# Nanobody variants against a Bacteroidales serine acetyltransferase

Target, serine acetyltransferase from Bacteroidales (possibly one domain of it): MVVDYKKFQTWHKKSFLSMFFGLPEFRYLFFYRLRINCLIFRILLKPLQFFNCHNLFIGCSDIGGGLFIEHGFSTIVSCAKMGENCMINQQVTIGWKSIIGDNVKIRTGAFIKDRVVIGNDVIIGAGAVVIRDVPPHSIVVGTPARVIKTRNSESEPWVEVG

Starting binder, a 124-residue nanobody: QVQLVESGGGLVQAGGSLRLSCAASGFTVGTYAMAWFRRAPGKEREFVAAITRYVPATFYTDSVKGRFTISRDHAKNTVSLQMNSLRPEDTAVYYCAAADRSPYIESEEDAEYWGQGTRVTVSA

Backbone model:
Amino acid sequence: MVVDYKKFQTWHKKSFLSMFFGLPEFRYLFFYRLRINCLIFRILLKPLQFFNCHNLFIGCSDIGGGLFIEHGFSTIVSCAKMGENCMINQQVTIGWKSIIGDNVKIRTGAFIKDRVVIGNDVIIGAGAVVIRDVPPHSIVVGTPARVIKTRNSESEPWVEVG
Amino acid sequence: QVQLVESGGGLVQAGGSLRLSCAASGFTVGTYAMAWFRRAPGKEREFVAAITRYVPATFYTDSVKGRFTISRDHAKNTVSLQMNSLRPEDTAVYYCAAADRSPYIESEEDAEYWGQGTRVTVSA
């Protein structure tokens, strides 16, 4: 949660309390981390789900630290695993048993099919429909999504694939 | 040409350990889904363990969970199966499998390439 908070704080430049009461997606993530990490909170916090963001659902997935959710409404995260430092916009569908790497950014309205593997350092463009695995260090867009840019590392600029 | 060559099989006492290795050529191990299967005498080949391409997520059949560990070594271009707390029931020929058109291997149908196998015998 501390790493998640820092991601939100860097983006919004607001205090914890300001974000907790002002950002439903941050509040949802806070309670999600409590439920996953503590059995007692898993039981005690179940009734509070009525007061959280109703249009955001994060299933029982293994999600690394540093998750940033921007808006988050109408979003379903059903992956089997998500890595560290990921970002999710609104209206995103992440399919059942998909596997998401580290440093993945999933833009507004993107769809990831069930059982797809997304490599590390991937950007999934707005409205993209991802039905095939995505190699690491890629930007994918379109319906069906295809790679339009790649890079050799996170420190290098993106290069068009042709 | 994609080729898979298993090694590390042998005879071991119950409760012992073995490490199987699968040397891959014709591809980089991180770009294909990889798995181990086994065939016990008189039985069908069955799934043992898998590791996904791109991201190293692992899956195991229930009878080996907690005892077996699949891993990749990019420097040697190998996939290994560390087998601990071995039982006589683990006696089988172990096969390495690979696929580039499936995100991970759950069954024989998902596998595109096979090794020749390495025999593991666990004595009581």
């Amino acid at each position: 949660m501390v790493v998640d908070y820092k991601k939100f704080q860097t983006w919004h430049k607001k205090s914890f309390l300001s974000m907790f009461f002002g950002l439903p997606e941050f509040r949802y993530l806070f309670f999600y981390r409590l439920r996953i990490n503590c059995l007692i909170f898993r039981i005690l916090l179940k009734p509070l789900q009525f007061f959280n963001c109703h249009n955001l659902f994060i299933g029982c997935s293994d999600i690394g630290g540093g998750l940033f959710i921007e808006h988050g409404f109408s979003t379903i995260v059903s992956c089997a695993k998500m890595g560290e430092n990921c970002m999710i916009n609104q209206q995103v569908t992440i399919g059942w048993k998909s596997i998401i790497g580290d440093n993945v950014k999933i833009r507004t309205g993107a769809f990831i099919k069930d059982r797809v593997v997304i490599g590390n350092d991937v950007i999934i463009g707005a409205g993209a429909v991802v039905i095939r695995d995505v190699p690491p260090h890629s930007i994918v867009v379109g319906t069906p999504a295809r790679v339009i840019k790649t890079r050799n590392s996170e420190s290098e600029p993106w290069v068009e694939v042709g | 040409q994609v080729q898979l060559v298993e090694s590390g099989g042998g005879l071991v006492q119950a409760g012992g350990s073995l490490r199987l290795s699968c040397a891959a050529s014709g591809f980089t191990v991180g770009t294909y889904a990889m798995a181990w299967f086994r065939r016990a005498p008189g039985k069908e080949r069955e799934f043992v363990a898998a590791i996904t391409r791109y991201v190293p997520a692992t899956f195991y059949t229930d009878s080996v969970k907690g005892r077996f560990t699949i891993s990749r070594d990019h420097a040697k271009n190998t996939v290994s199966l560390q087998m601990n707390s071995l039982r006589p029931e683990d006696t089988a020929v172990y096969y390495c499998a690979a696929a580039d058109r499936s995100p991970y291997i759950e069954s024989e149908e998902d596998a595109e390439y096979w090794g020749q196998g390495t025999r593991v015998t666990v004595s009581a």

The site lay on target loops, where nonpolar Ile99, Val117, Val134, Pro135 and Pro136 sat among charged Lys81, Lys97, Arg115 and Asp133. The starting binder reached it through CDR2 and CDR3. Numbering is sequential along each chain and follows no antibody scheme.

All structures and outcomes here were computed predictions, not laboratory measurements. Each trial mutated the incumbent, the best binder so far, and was judged against it.

Trial 1. Leucine was put in place of Val55, a CDR2 residue resting on the target's Ile99 and Val117. When this mutation was introduced, predicted binding held steady, and the starting design stayed. Leucine also reached the target's Gly101 and Gly119, but the binder's Ala57 lost contact with Ile99, perhaps cancelling any gain.

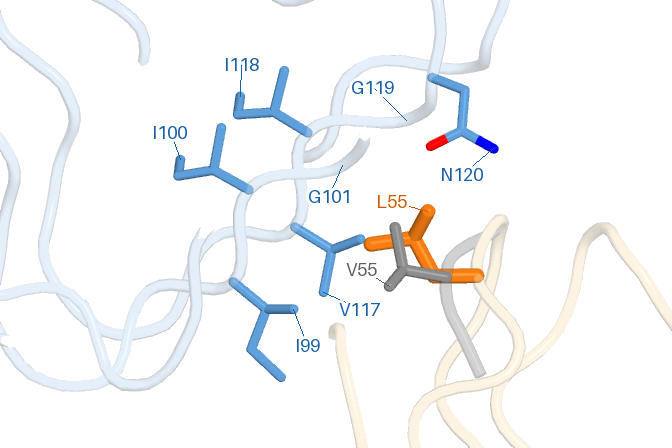
Leucine (orange) in place of Val55 (gray), with target residues in blue, including Ile99, Gly101, Val117 and Gly119. Throughout, dashed lines are the polar contacts of just the one model drawn; the text follows the consensus of the predictions, so the two can differ.

Trial 2. Threonine went in place of Ala57 in CDR2, which touched the target's Ile99. The mutation was predicted to make the binder more potent, and the variant became the incumbent. Threonine lay against both Ile99 and Lys81 of the target. Its extra reach probably helped, although the binder's Val55 lost its packing.

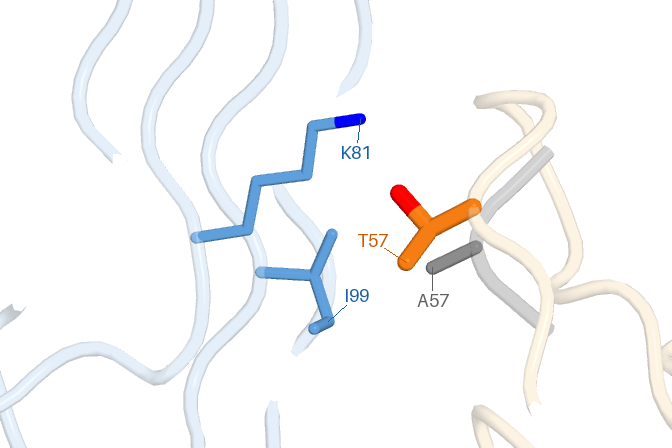
Threonine in place of Ala57, beside target Lys81 and Ile99.

Trial 3. Proline in place of Arg53 (CDR2) came with glutamate in place of Tyr104 (CDR3). The arginine had formed a salt bridge with the target's Asp133; the tyrosine had lain against the target's Ile99 and Arg115 and hydrogen-bonded to its Lys97 backbone. I'd call the pair a heavy loser for predicted binding. No reliable bound arrangement emerged, and neither mutation could be blamed separately.

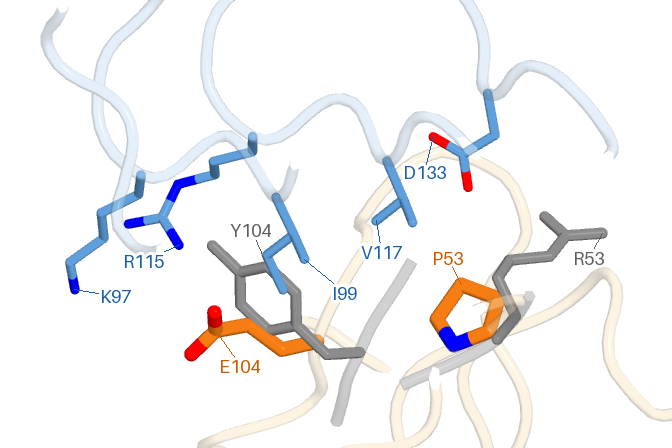
Proline in place of Arg53 and glutamate in place of Tyr104, near target Lys97, Ile99, Arg115 and Asp133.

Trial 4. Serine was tried in place of Thr57, which contacted the target's Lys81 and Ile99. For this binder, the mutation hindered modelled binding. Serine only grazed those residues, although the binder's Val55 regained its packing. Since serine retained a hydroxyl, threonine's advantage probably came from its methyl group.

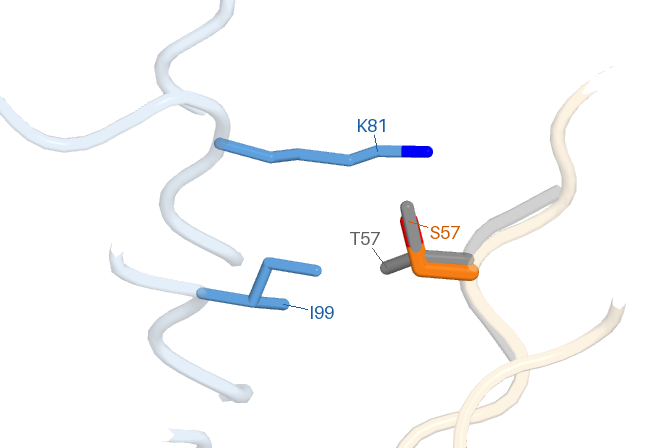
Serine in place of Thr57, beside target Lys81 and Ile99.

Trial 5. Asparagine in place of Tyr54 accompanied valine in place of Tyr104. Tyr54, in CDR2, had covered the target's Val117 and Asp133 through Pro136, while Tyr104 had met its Lys97, Ile99 and Arg115. In this variant, predicted recognition was far poorer than in the incumbent. The binder could not be placed with confidence, plausibly because two broad aromatic surfaces had gone at once.

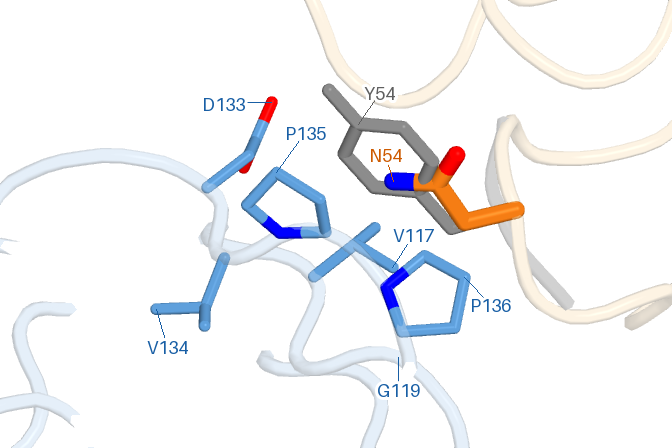
Asparagine in place of Tyr54, laid onto the earlier design's pose, near target Val117 and Asp133 through Pro136.

Trial 6. Valine went in place of Thr52, a CDR2 residue that just brushed the target's Ile99 and Val117. With this mutation, predicted binding improved, and the variant became the incumbent. Valine settled against both residues, and the binder's Val55 recovered contact with Val117. Trading a hydroxyl for a methyl likely suited this nonpolar patch while preserving side-chain shape.

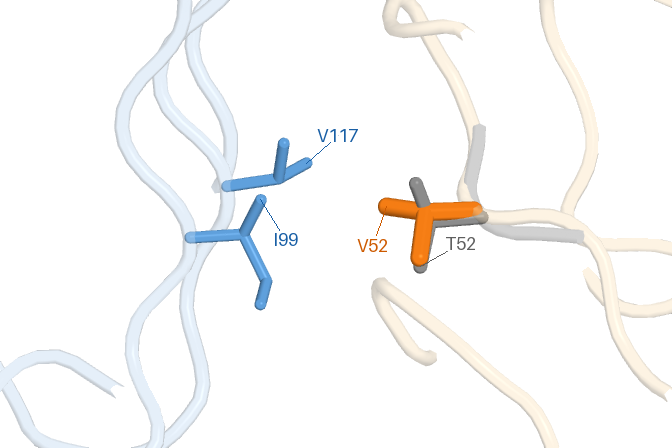
Valine in place of Thr52, beside target Ile99 and Val117.

Trial 7. Serine was put in place of Glu106 in CDR3, which formed salt bridges with the target's Lys97 and Arg115. The mutation was predicted to leave the binder far less potent. No dependable complex was obtained, suggesting that a short, neutral side chain could not replace an acid pairing with two positive charges.

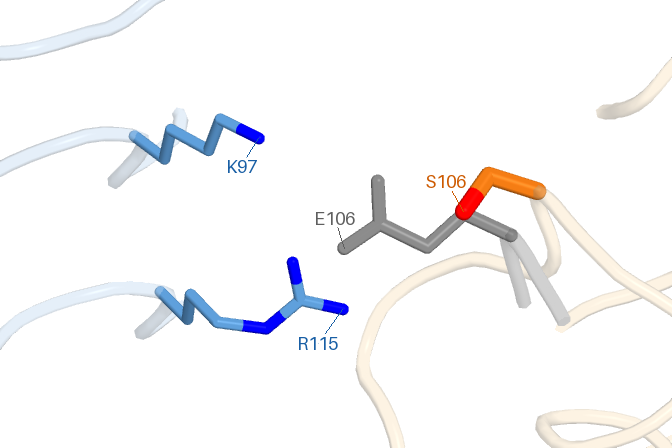
Serine in place of Glu106, near target Lys97 and Arg115.

Trial 8. Aspartate went in place of Tyr104, which still engaged the target's Lys97, Ile99 and Arg115 and now also made a backbone hydrogen bond to that arginine. I'd call this a loser for computed binding, by a wide margin. The binder's placement became uncertain. A negative charge near basic residues apparently could not make up for the ring.

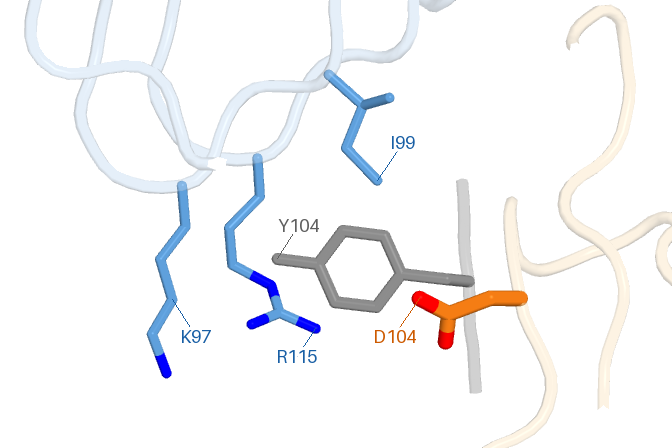
Aspartate in place of Tyr104, near target Lys97, Ile99 and Arg115.

Trial 9. Asparagine was tried in place of Tyr104, starting from the same contacts. The mutation severely hindered predicted binding. Asparagine found no lasting partner, and the binder's neighbouring Pro103 came away from the target's Arg115 and Val116. Because a neutral replacement also fared badly, the loss of tyrosine's bulk and reach seemed a better explanation than charge.

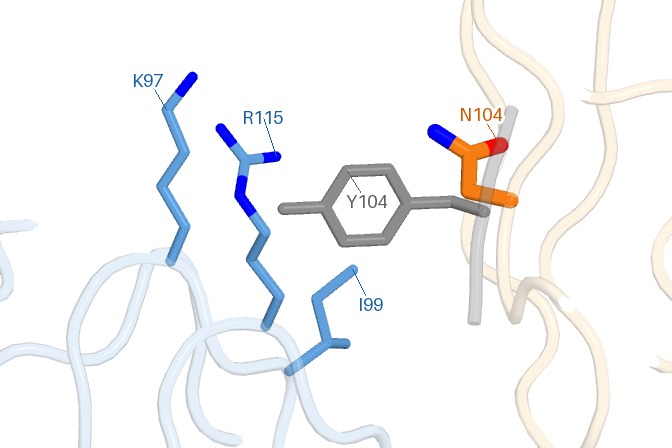
Asparagine in place of Tyr104, near target Lys97, Ile99 and Arg115.

Trial 10. Phenylalanine in place of Tyr54 was combined with alanine in place of Val55. The tyrosine had spanned the target's Val117 and Asp133 through Pro136, and the valine had touched its Val117 and Gly119. Modelled recognition was much poorer than in the incumbent, with no trustworthy bound structure. The missing hydroxyl, the smaller residue at 55, or both could have been responsible.

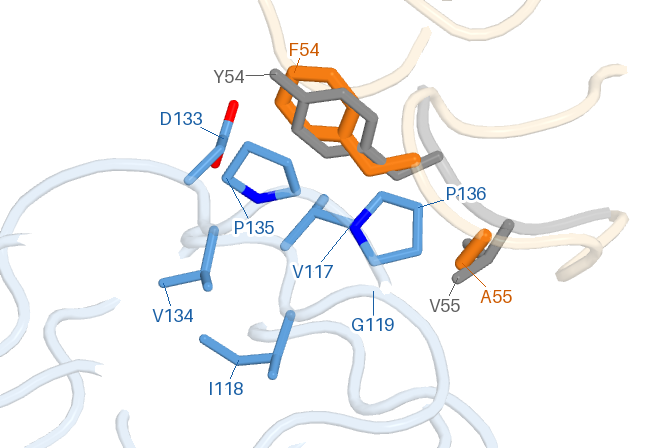
Phenylalanine in place of Tyr54 and alanine in place of Val55, near target Val117, Gly119 and Asp133 through Pro136.

Trial 11. Histidine in place of Ala33 (CDR1) came with glycine in place of Ser102 (CDR3). The alanine had made no consistent contact, and the serine had skimmed the target's Asp133. When both were introduced, predicted binding improved greatly, giving a new incumbent. Histidine leaned on the target's Val117 and hydrogen-bonded to Asp133, while glycine remained at the fringe. Histidine may have filled a gap and glycine may have relaxed the loop, but neither was tested alone.

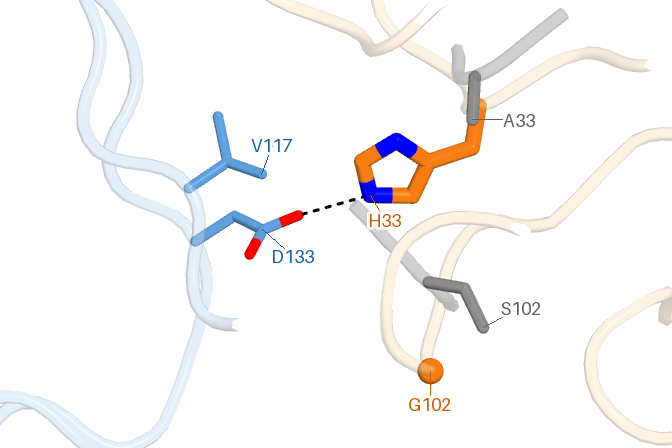
Histidine in place of Ala33 and glycine in place of Ser102, near target Val117 and Asp133.

Trial 12. Glutamate in place of Phe59 (CDR2) accompanied aspartate in place of Tyr104. Both rings had rested on the target's Ile99, with the tyrosine also engaging its Lys97 and Arg115. The pair was predicted to render the binder far less potent. Glu59 made no stable contact. Asp104 formed a salt bridge with Arg115, but the binder's Glu106 lost its bridge to Lys97. The new ion pair probably could not repay these losses.

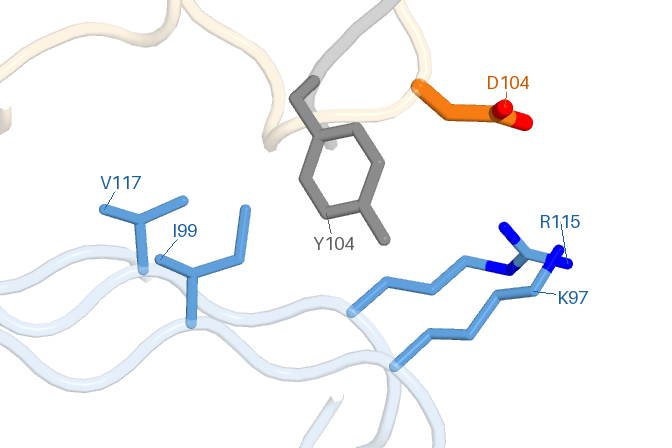
Aspartate in place of Tyr104, near target Lys97, Ile99, Arg115 and Val117.

Trial 13. Methionine went in place of Tyr54, which lay along the target's Asp133 through Pro136. I'd call this mutation a major loser for expected binding. Methionine kept those partners and added the target's Val117, so the contacts did not explain the result. A flat, rigid ring may have fitted better than a flexible chain.

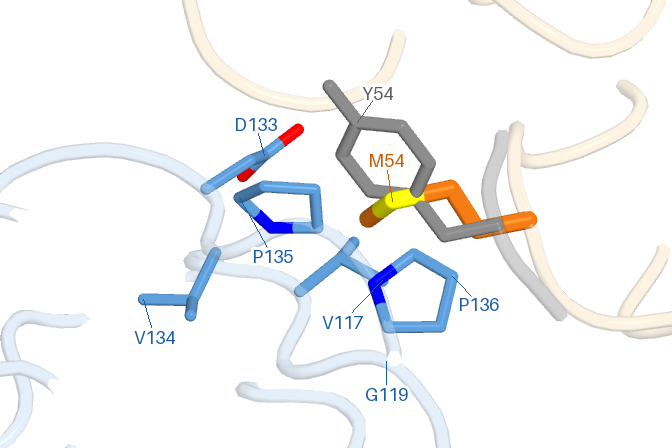
Methionine in place of Tyr54, beside target Val117 and Asp133 through Pro136.

Trial 14. Threonine was put in place of Pro103, a CDR3 residue lying against the target's Arg115. For this binder, the mutation was neutral for predicted binding and was not kept. Threonine preserved the contact and added a hydrogen bond to Arg115, while the binder's Glu106 stopped packing against that arginine, possibly an even trade.

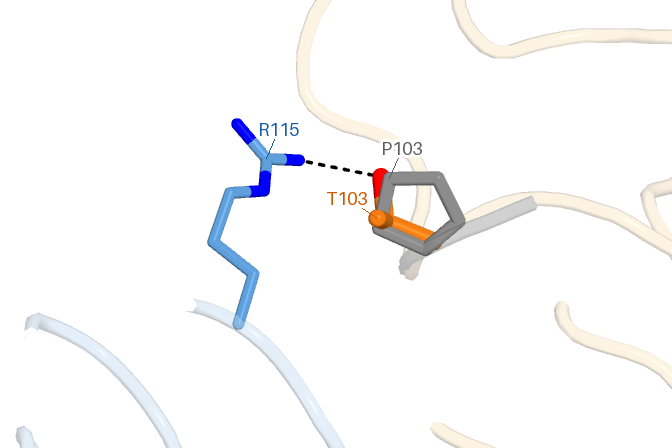
Threonine in place of Pro103, beside target Arg115.

Trial 15. Glutamate went in place of Pro103, whose partner was again the target's Arg115. Computed recognition about equalled that of the incumbent, which stayed. Glutamate kept the packing and formed salt bridges with the target's Lys113 and Arg115. The cost of stripping water from these charges, or of losing proline's rigidity, may have offset them.

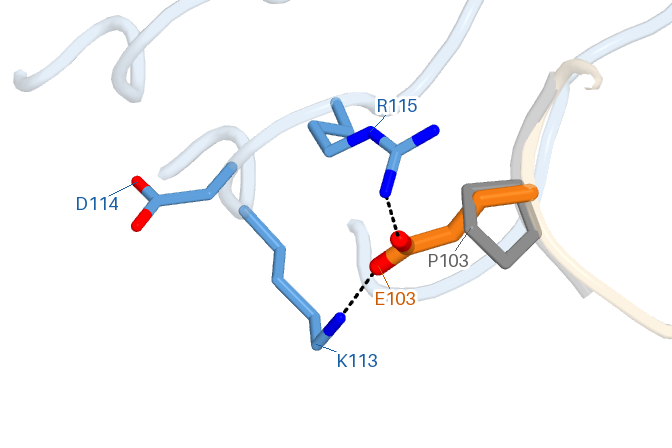
Glutamate in place of Pro103, near target Lys113, Asp114 and Arg115.

Trial 16. Tryptophan was tried in place of Arg53, the salt-bridge partner of the target's Asp133. When it entered the incumbent, predicted binding declined sharply. Tryptophan made only glancing contact with the target's Val117, and the binder's Tyr54 lost touch with the target's Val134. New contacts from the binder's Val55 and Gly102 apparently did not compensate for the missing charge pair.

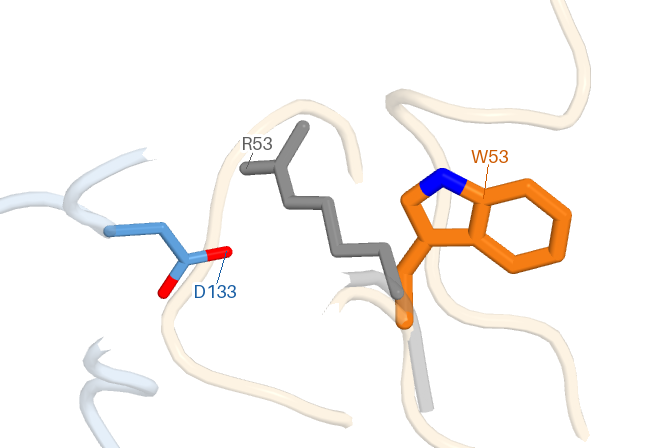
Tryptophan in place of Arg53, near target Asp133.

Trial 17. Valine went in place of both Tyr54 and Phe59, which had covered the target's Asp133 through Pro136 and its Ile99, respectively. The mutations were predicted to make the binder much less potent. No convincing bound arrangement remained. Valines were probably too small to cover the same surface, though their separate effects were unresolved.

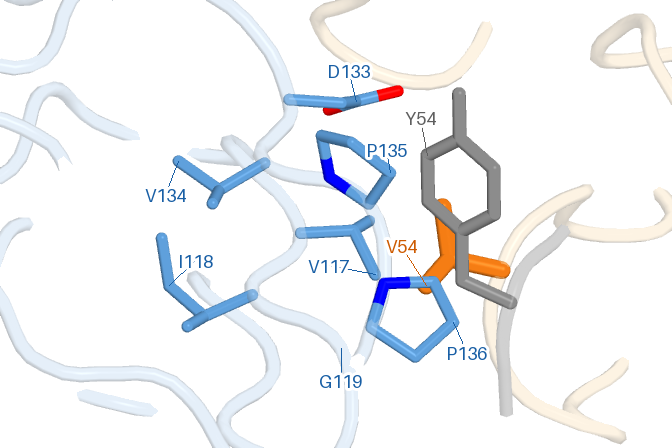
Valine in place of Tyr54, near target Val117 and Asp133 through Pro136.

The best design overall came from trial 11. It carried histidine in place of Ala33, valine in place of Thr52, threonine in place of Ala57 and glycine in place of Ser102. Its predicted binding ranked far above that of the start, and its interface was modelled with confidence.

Final binder: QVQLVESGGGLVQAGGSLRLSCAASGFTVGTYHMAWFRRAPGKEREFVAAIVRYVPTTFYTDSVKGRFTISRDHAKNTVSLQMNSLRPEDTAVYYCAAADRGPYIESEEDAEYWGQGTRVTVSA

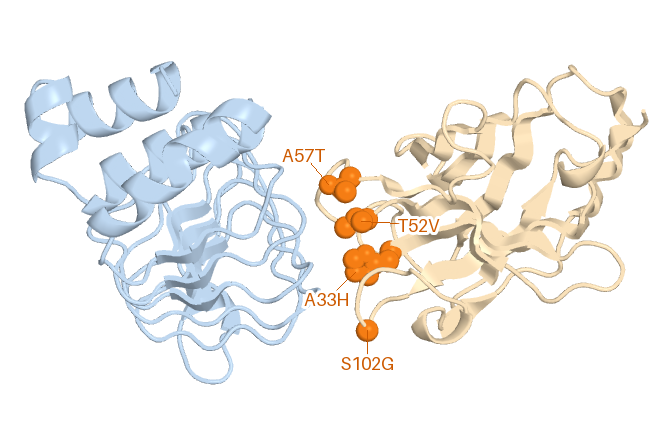
The whole final complex, with the target pale blue, the binder pale orange and side chains that differ from the start as orange spheres.

Against this target, the predictions favored nonpolar packing flanked by matched charges. On the binder, Tyr54 lay along the target's Asp133 through Pro136, and Tyr104 against its Lys97, Ile99 and Arg115. The binder's Arg53 supplied a positive charge for the target's Asp133, and its Glu106 a negative one for Lys97 and Arg115. Around the target's Ile99, the preference was for branched, methyl-bearing side chains, valine at 52 and threonine at 57. The binder's His33 and Gly102 were favored as a pair, while its Phe59 contacted Ile99 but was never mutated alone.

The predictions argued against replacing either tyrosine with a nonaromatic residue or removing the charge at 53 or 106. Leucine at 55 and threonine or glutamate at 103 were tolerated, but their additional contacts brought no predicted gain in binding.